Biochemist: The target is ribonuclease P subunit p25 from Anthozoa, possibly one domain of it, with this sequence: MENYTRLNSRPVVEDPKEPWDIYVGNGSKVKAVISKALKILEESGEKVVLIGFGPTLNKTITCVEIIKRKKQDLHQNNKLFYKKMEDTWVPNQEGLDRLTVTRNVPAIKIVLSKTPLDENEPG
The starting binder is a nanobody of 116 residues: QVQLQESGGGLVQAGGSLRLSCVASGRIASIEMWVWFRQAPGKERKFVAAILLYVASTAESVKGRFTISRDNAKNTVHLQMNSLKPEDTAVYYCHSQHLPWFQDYWGKGTQVTVSS

In silico complex, binder last:
């Protein structure tokens, strides 16, 4: 990709977003993620789901650990998987078309719940 | 270039145990996620278990029987397989991705055969 710059990365299959979903992106701030998660759990929600991809995996796990320290008795269920991602590349010179490249990216989906999760879905 | 080498496969009676190991070698900056897959004859590869840092996830079909663990100092991941069943018979593959380029690395596989 020497003559190209990556514009963005997005999932090939877009999952529906739910009010309890928190996507942890490269620009996400840990304090903001934690505050949002705690607000969801305190005000309206039975659970919160943190979702991270590629470079944000460690940040996502760090956020979960901090949330669990701040709110006791949360149950946790983990799903580790590969997500098919689509990268859009823009040419560095005029006259070339955009490129779309797909790849498998490690992903994590962590459910934190006030009530016990299904015993058949341990993390 | 990273190379993955599985070991620990073999023939075992139903109800028995095996412990698979996968060692990474070569020039790597880090390994973010380790995954075990398995492939029975004539079937697609299926997810078995994954570990990222200390967070682990296992397929429903092996929940409670298989445990994944890692030894970062040795660049090694293990799959402890207990209460083995004939349907666990497959070639088991180790897979990892190295950031930042998300290069896929696969081992050559190790055969696990569970007799009834």
């Amino acid at each position: 990709m020497e003559n190209y710059t990556r514009l963005n990365s997005r999932p090939v299959v877009e999952d529906p977003k739910e009010p309890w979903d928190i996507y942890v992106g490269n620009g996400s701030k840990v304090k903001a993620v934690i505050s949002k998660a705690l607000k969801i759990l305190e005000e309206s929600g039975e659970k919160v789901v943190l979702i991270g991809f590629g470079p944000t995996l460690n940040k996502t796990i760090t956020c979960v650990e901090i949330i669990k320290r701040k709110k006791q008795d949360l149950h946790q269920n983990n799903k580790l998987f590969y997500k098919k991602m689509e990268d859009t590349w823009v040419p560095n010179q005029e006259g070339l078309d955009r490129l779309t490249v797909t790849r498998n990216v490690p992903a994590i989906k962590i459910v934190l719940s006030k009530t016990p999760l299904d015993e058949n879905e341990p993390g | 270039q990273v190379q993955l080498q599985e070991s620990g496969g073999g023939l075992v009676q139903a109800g028995g145990s095996l412990r698979l190991s996968c060692v990474a070698s070569g020039r790597i900056a880090s390994i973010e996620m380790w995954v075990w897959f398995r492939q029975a004859p004539g079937k697609e590869r299926k997810f078995v278990a994954a570990i990222l840092l200390y967070v682990a996830s296992t397929a429903e079909s092996v929940k409670g029987r298989f445990t994944i663990s890692r030894d970062n100092a040795k660049n090694t991941v293990h799959l402890q397989m207990n209460s083995l069943k004939p349907e666990d018979t497959a070639v088991y593959y180790c897979h990892s991705q190295h950031l930042p380029w998300f290069q896929d690395y696969w081992g050559k596989g190790t055969q696990v055969t569970v007799s009834s």
Residues are numbered sequentially along each chain, not by an antibody scheme. Where does the nanobody sit?

Structural biologist: On a largely nonpolar face of the target with polar edges. A target helix offers Leu57, Ile61 and Glu65; neighboring strands offer Asn78, Lys79, Leu80, Tyr82, Arg103, Pro106 and Ile108; a loop adds Gly54. From the binder, CDR1 residues Met33 and Val35 meet Tyr82, CDR2 runs across the helix and Leu80, and CDR3 places Phe102 near Arg103. All of this, structures and outcomes alike, is computed by a prediction model; no assay has tested it.

Biochemist: Trial 1 combines M33L and Y54T. Binder Met33 lies against target Tyr82 and Pro106, while Tyr54 contacts Ile61 and Glu65 and hydrogen-bonds to Glu65. How does the pair fare against the starting design?

Structural biologist: It is disfavored by the calculation, so the start remains the working design. The model finds no reliable placement for either new side chain. Threonine is much smaller than tyrosine and has no aromatic ring, which may cost contact with the helix, but the trial cannot separate the two substitutions.

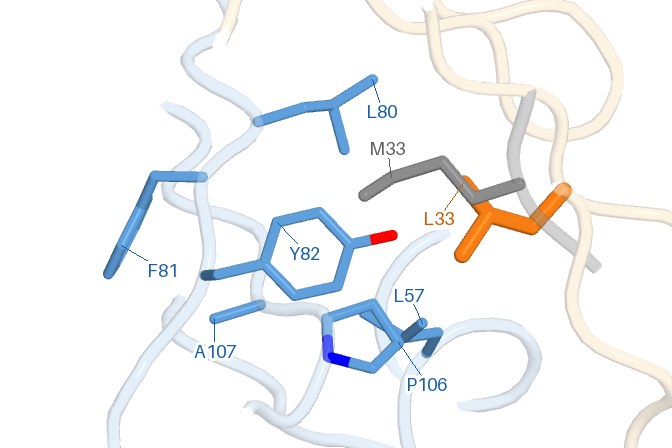
Close-up of M33L, with the old side chain in gray, the new one in orange and target residues, including Leu80, Tyr82 and Pro106, in blue. Only one of the repeated predictions is pictured each time, with dashes for its possible hydrogen bonds; the text follows the consensus of the predictions, so the two can differ.

Biochemist: Trial 2 is V55Q. Val55, in CDR2, touches target Ile61, Asn78 and Ile108. What does glutamine do there?

Structural biologist: The substitution is disfavored, and the working design stays as it was. Gln55 has no dependable modelled position, so no replacement contacts can be read. A likely reason is polarity: an amide is a poorer match than valine for the two isoleucines.

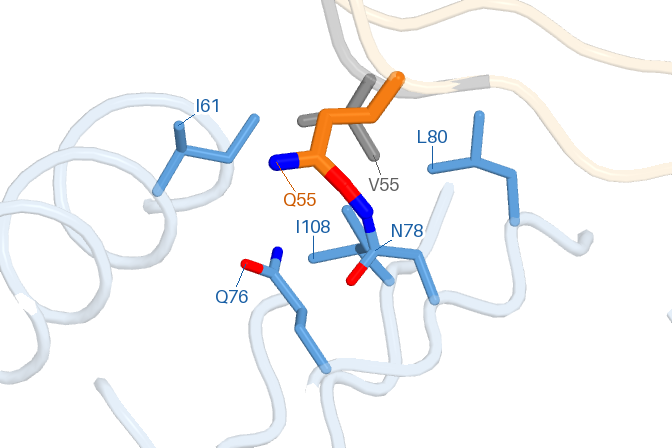
Close-up of V55Q with target residues Ile61, Gln76, Asn78, Leu80 and Ile108.

Biochemist: Trial 3 turns to CDR3 with F102R. Phe102 rests on target Gly54, Arg103, Val105 and Pro106.

Structural biologist: The calculation is close to indifferent, ranking the variant about level with the working design, which is kept. Arg102 now contacts only Arg103. Two positive charges side by side should not help each other, yet the contacts do not show what offsets that and the lost nonpolar packing.

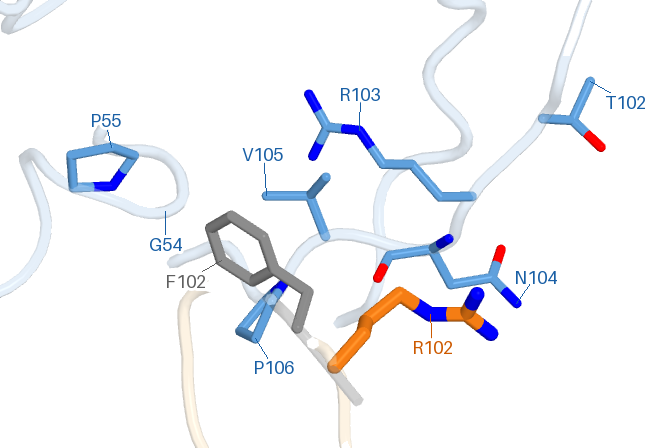
Close-up of F102R with target residues Gly54, Arg103, Val105 and Pro106 among those drawn.

Biochemist: Trial 4 is I31E, in CDR1. Ile31 has no steady contact with the target.

Structural biologist: This one is favored by the calculation, and I31E enters the working design. Glu31 now lies against target Asn58. Glutamate is probably the better partner for a polar asparagine, and no existing contact is given up at this position to gain it.

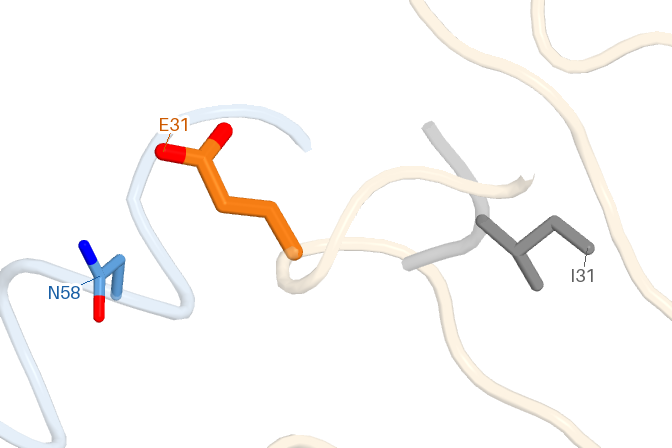
Close-up of I31E beside target Asn58, with the old binder laid onto the new pose.

Biochemist: Trial 5 pairs L53R with A56T, both in CDR2. Leu53 packs against target Ile61; Ala56 only grazes Asn78 and Leu80.

Structural biologist: The pair is favored, and both substitutions are carried forward. Arg53 keeps its contact with Ile61 and adds hydrogen bonds to Asn58, both side chain and backbone, and to Thr62. Thr56 makes the same slight contacts as alanine did. Elsewhere, the backbone of Glu31 gains a hydrogen bond to Asn58, while Phe102 leaves Gly54. Arginine's polar end probably suits this edge of the helix, though A56T was not tested alone.

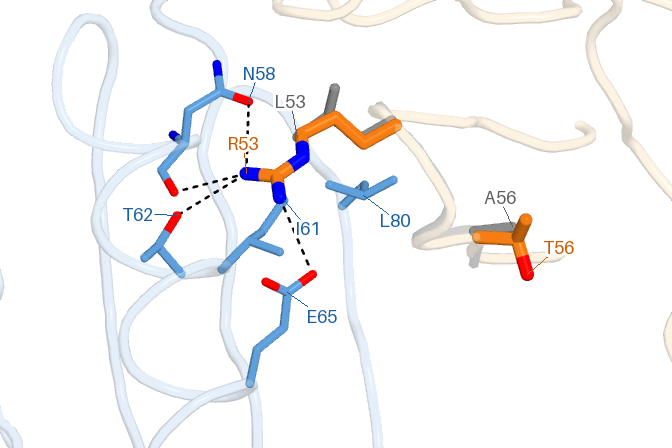
Close-up of L53R and A56T with target residues Asn58, Ile61, Thr62, Glu65 and Leu80.

Biochemist: Trial 6 is L52K. In the working design, Leu52 sits against target Leu57, Ile61 and Leu80.

Structural biologist: It is strongly disfavored, and Leu52 is retained. The model no longer places residue 52 with any confidence. The likely problem is charge: lysine's positive group has little to pair with among three nonpolar side chains.

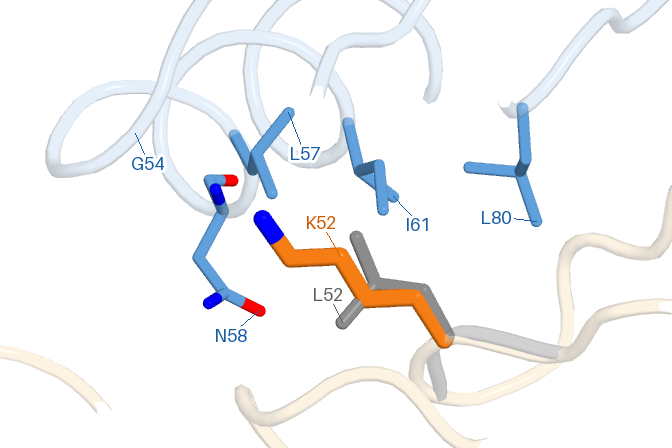
Close-up of L52K, the variant laid onto the earlier design's pose, with target residues Leu57, Asn58, Ile61 and Leu80 among those drawn.

Biochemist: Trial 7 returns to position 102 with F102E. By now Phe102 contacts only target Arg103.

Structural biologist: The substitution is favored by the calculation, and Glu102 joins the working design. It makes only slight contact with Arg103 in this model, but opposite charges may still attract. Other contacts shift too: binder Leu99 now reaches Leu57, and His95 no longer packs against Tyr82.

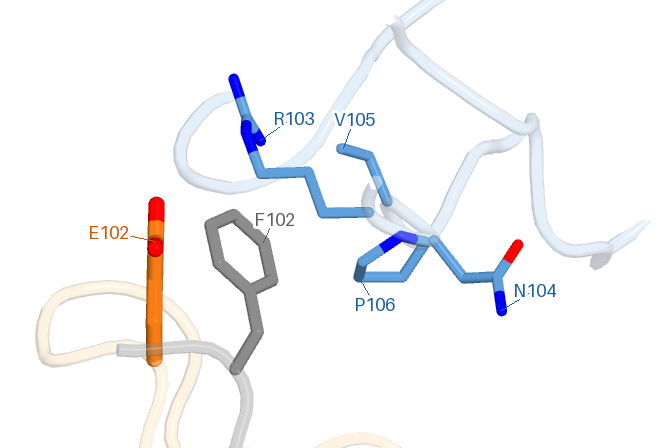
Close-up of F102E with target residues Arg103, Asn104, Val105 and Pro106.

Biochemist: Trial 8 repeats V55Q, now in the improved background. Val55 currently touches target Ile61, Asn78 and Leu80.

Structural biologist: It is strongly disfavored, a larger penalty than in the starting design, and valine stays. Once more Gln55 has no trustworthy position. The same inference fits: the polar amide is a poor substitute for valine beside Ile61 and Leu80.

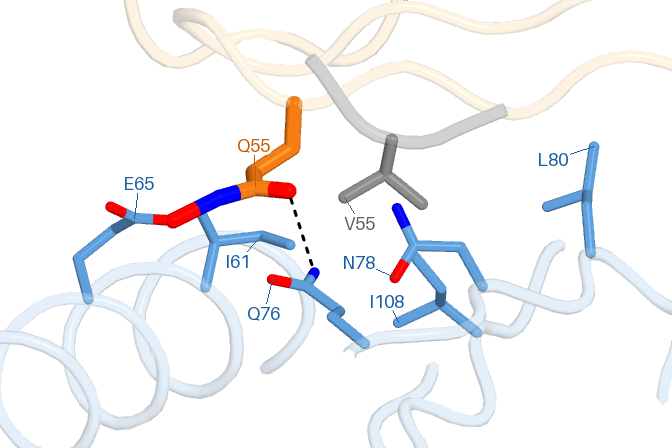
Close-up of V55Q in the newer background, with target residues Ile61, Asn78, Leu80 and Ile108 among those drawn.

Biochemist: Trial 9 is L52T, which puts a smaller, uncharged side chain where leucine meets Leu57, Ile61 and Leu80 of the target.

Structural biologist: This is also strongly disfavored, and the working design is unchanged. Thr52 cannot be placed confidently. Being smaller and more polar than leucine, threonine probably fills this nonpolar spot less well. Charge therefore need not be the only difficulty at position 52.

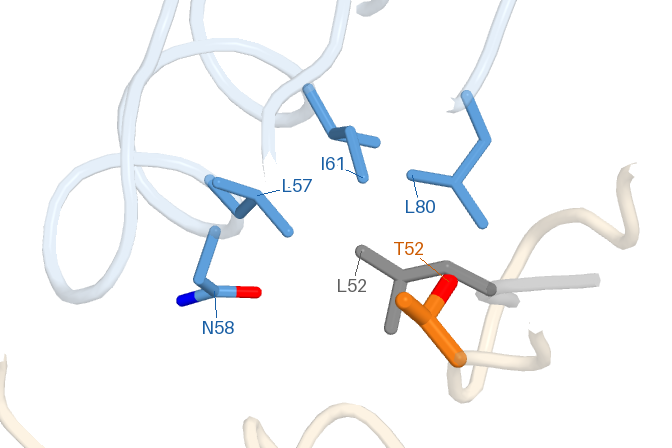
Close-up of L52T with target residues Leu57, Asn58, Ile61 and Leu80.

Biochemist: Trial 10 joins V55Q to S57M. Val55 has the contacts just described; Ser57 touches target Lys79 and Leu80, and its side chain hydrogen-bonds to the backbone of Leu80.

Structural biologist: The combination is strongly disfavored, so neither substitution is kept. Neither new side chain has a reliable pose. V55Q alone already draws a large penalty in this background, so the result says little about methionine at 57.

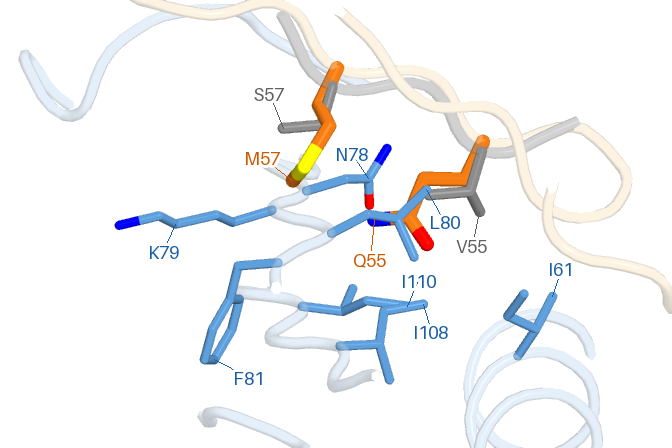
Close-up of S57M and V55Q, the variant laid onto the earlier design's pose, with target residues Ile61, Asn78, Lys79 and Leu80 among those drawn.

Biochemist: Trial 11 combines M33K and L99Y. Met33 contacts target Leu80, Tyr82 and Pro106; Leu99 contacts Leu57 and Pro106.

Structural biologist: The pair is strongly disfavored, and both original residues stay. The model gives no firm position for Lys33 or Tyr99. A lysine charge is an unlikely fit for mostly nonpolar surroundings, but the share owed to each substitution is unknown.

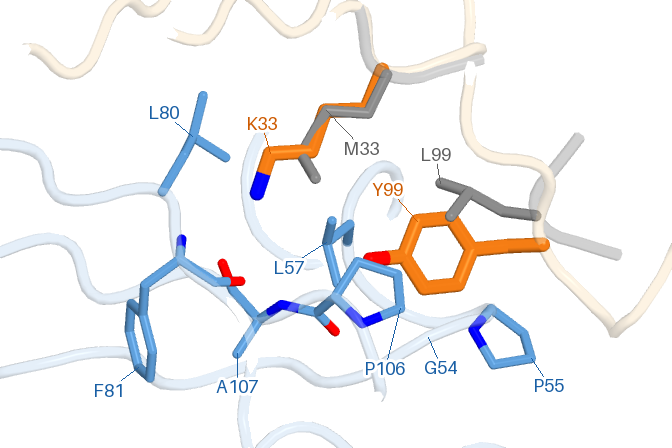
Close-up of M33K and L99Y, the variant laid onto the earlier design's pose, with target residues Leu57, Leu80 and Pro106 among those drawn.

Biochemist: Trial 12 tests position 57 by itself, with S57L. Ser57 still has its packing on Lys79 and Leu80 and its hydrogen bond to the Leu80 backbone.

Structural biologist: Leucine is strongly disfavored there, and serine remains. Leu57 of the binder packs on target Leu80 and Phe81, but the hydrogen bond is gone, as leucine's side chain cannot form one. Nearby, Phe47 gains Tyr82 and Val55 gains Ile108, whereas Val35 and Phe37 lose Tyr82 and Ala50 loses Leu80.

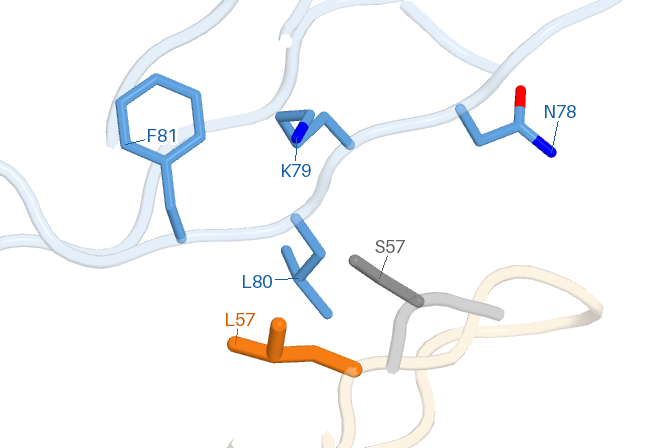
Close-up of S57L with target residues Asn78, Lys79, Leu80 and Phe81.

Biochemist: Trial 13 pairs S57M with Q97Y. Ser57 is as before, and Gln97, in CDR3, packs against target Pro106.

Structural biologist: The pair is disfavored by the calculation, and the working design holds. Met57 still touches Lys79 and Leu80, Tyr97 still touches Pro106, and Glu102 gains contact with Pro55. What disappears is the side-chain hydrogen bond from position 57, a plausible cost, though Q97Y may contribute.

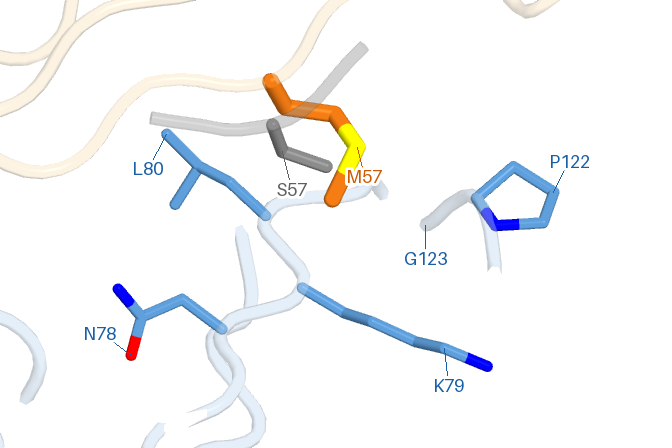
Close-up of S57M with target residues Lys79, Leu80 and Pro122 among those drawn.

Biochemist: Trial 14 keeps S57M but joins it to W34M. Trp34 has no steady contact with the target; Ser57 has the contacts already given.

Structural biologist: This pair is strongly disfavored, and it is not adopted. Met57 again packs on Lys79 and Leu80 without the hydrogen bond, and Met34 still makes no steady contact. Val35 also loses Tyr82, Leu52 loses Leu80, and Arg53 loses its bond to the Asn58 backbone. The lost bond at 57 may matter, but the contacts do not reveal how much W34M adds.

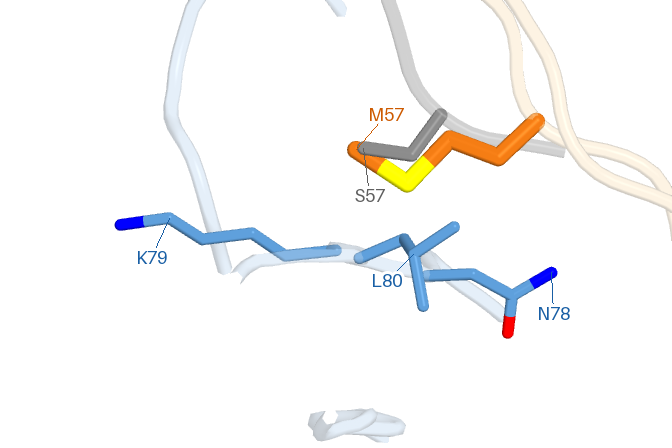
Close-up of S57M, from the pairing with W34M, with target residues Asn78, Lys79 and Leu80.

Biochemist: Trial 15 is T58R, at a CDR2 position with no steady target contact.

Structural biologist: It is disfavored, and threonine stays. Arg58 hydrogen-bonds to target Glu121 through its backbone, not its charged side chain, while Leu99 loses Leu57. That lost nonpolar contact may outweigh the gain.

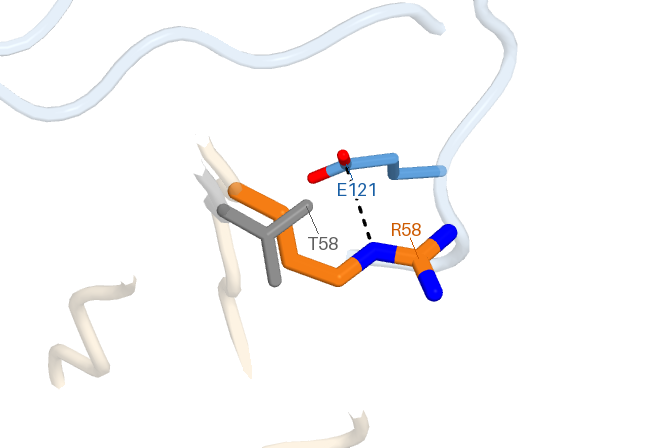
Close-up of T58R with target residue Glu121.

Biochemist: Trial 16 combines A29S with M33L. Ala29 has no steady target contact; Met33 touches Leu80, Tyr82 and Pro106.

Structural biologist: The pair is favored by the calculation, and both substitutions are adopted. Ser29 still makes no steady contact, and Leu33 keeps only Pro106, while Leu52 gains Asn58. Leucine preserves the nonpolar character at 33, but the contacts do not clearly explain the improvement or divide the credit.

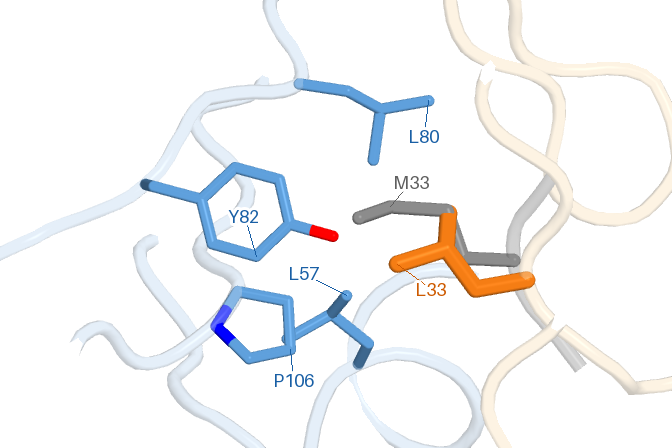
Close-up of M33L, from the pairing with A29S, with target residues Leu57, Leu80, Tyr82 and Pro106.

Biochemist: Which design stands at the end, and how does it compare with the start?

Structural biologist: The one from trial 16, carrying A29S, I31E, M33L, L53R, A56T and F102E. It is very strongly favored over the start, with a confidently predicted interface in which Glu102 now forms a salt bridge with Arg103. Its sequence is: QVQLQESGGGLVQAGGSLRLSCVASGRISSEELWVWFRQAPGKERKFVAAILRYVTSTAESVKGRFTISRDNAKNTVHLQMNSLKPEDTAVYYCHSQHLPWEQDYWGKGTQVTVSS

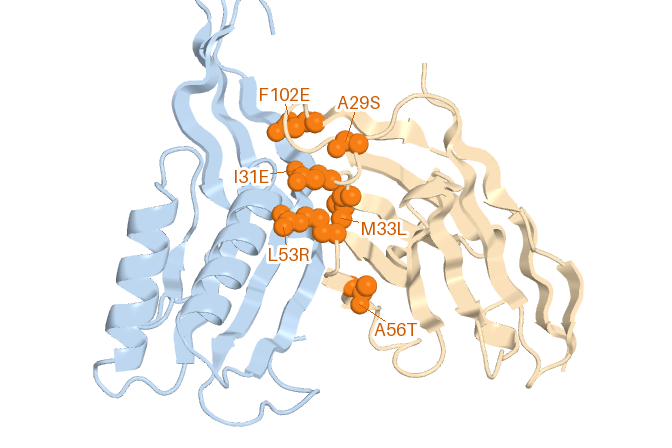
The whole final complex, target in pale blue and binder in pale orange, with side chains that differ from the start as orange spheres.

Biochemist: So what does this target want from a binder?

Structural biologist: The predictions favor a nonpolar center with polar contacts around it. Leu52 should stay leucine against Leu57, Ile61 and Leu80, since lysine and threonine both fare far worse. Val55 should stay nonpolar; glutamine fails in both backgrounds. Ser57 is best left small and able to hydrogen-bond to the Leu80 backbone: leucine alone is strongly disfavored, and methionine appears only in losing pairs.

At the edges, glutamate suits position 31 beside Asn58, and glutamate at 102 is preferred near Arg103, where arginine brings no gain. Arginine at 53 looks useful for Asn58 and Thr62, though it arrived with A56T. Position 58 does better with threonine than arginine.

Position 33 is less settled. Leucine appears in one losing pair and one winning pair, while lysine was tried only alongside L99Y, so a nonpolar residue there is a reasonable preference, not a proven rule. Above all, the predictions advise against putting charge or extra polarity into the Leu57, Ile61 and Leu80 patch, or trading Ser57's hydrogen bond for greasy bulk.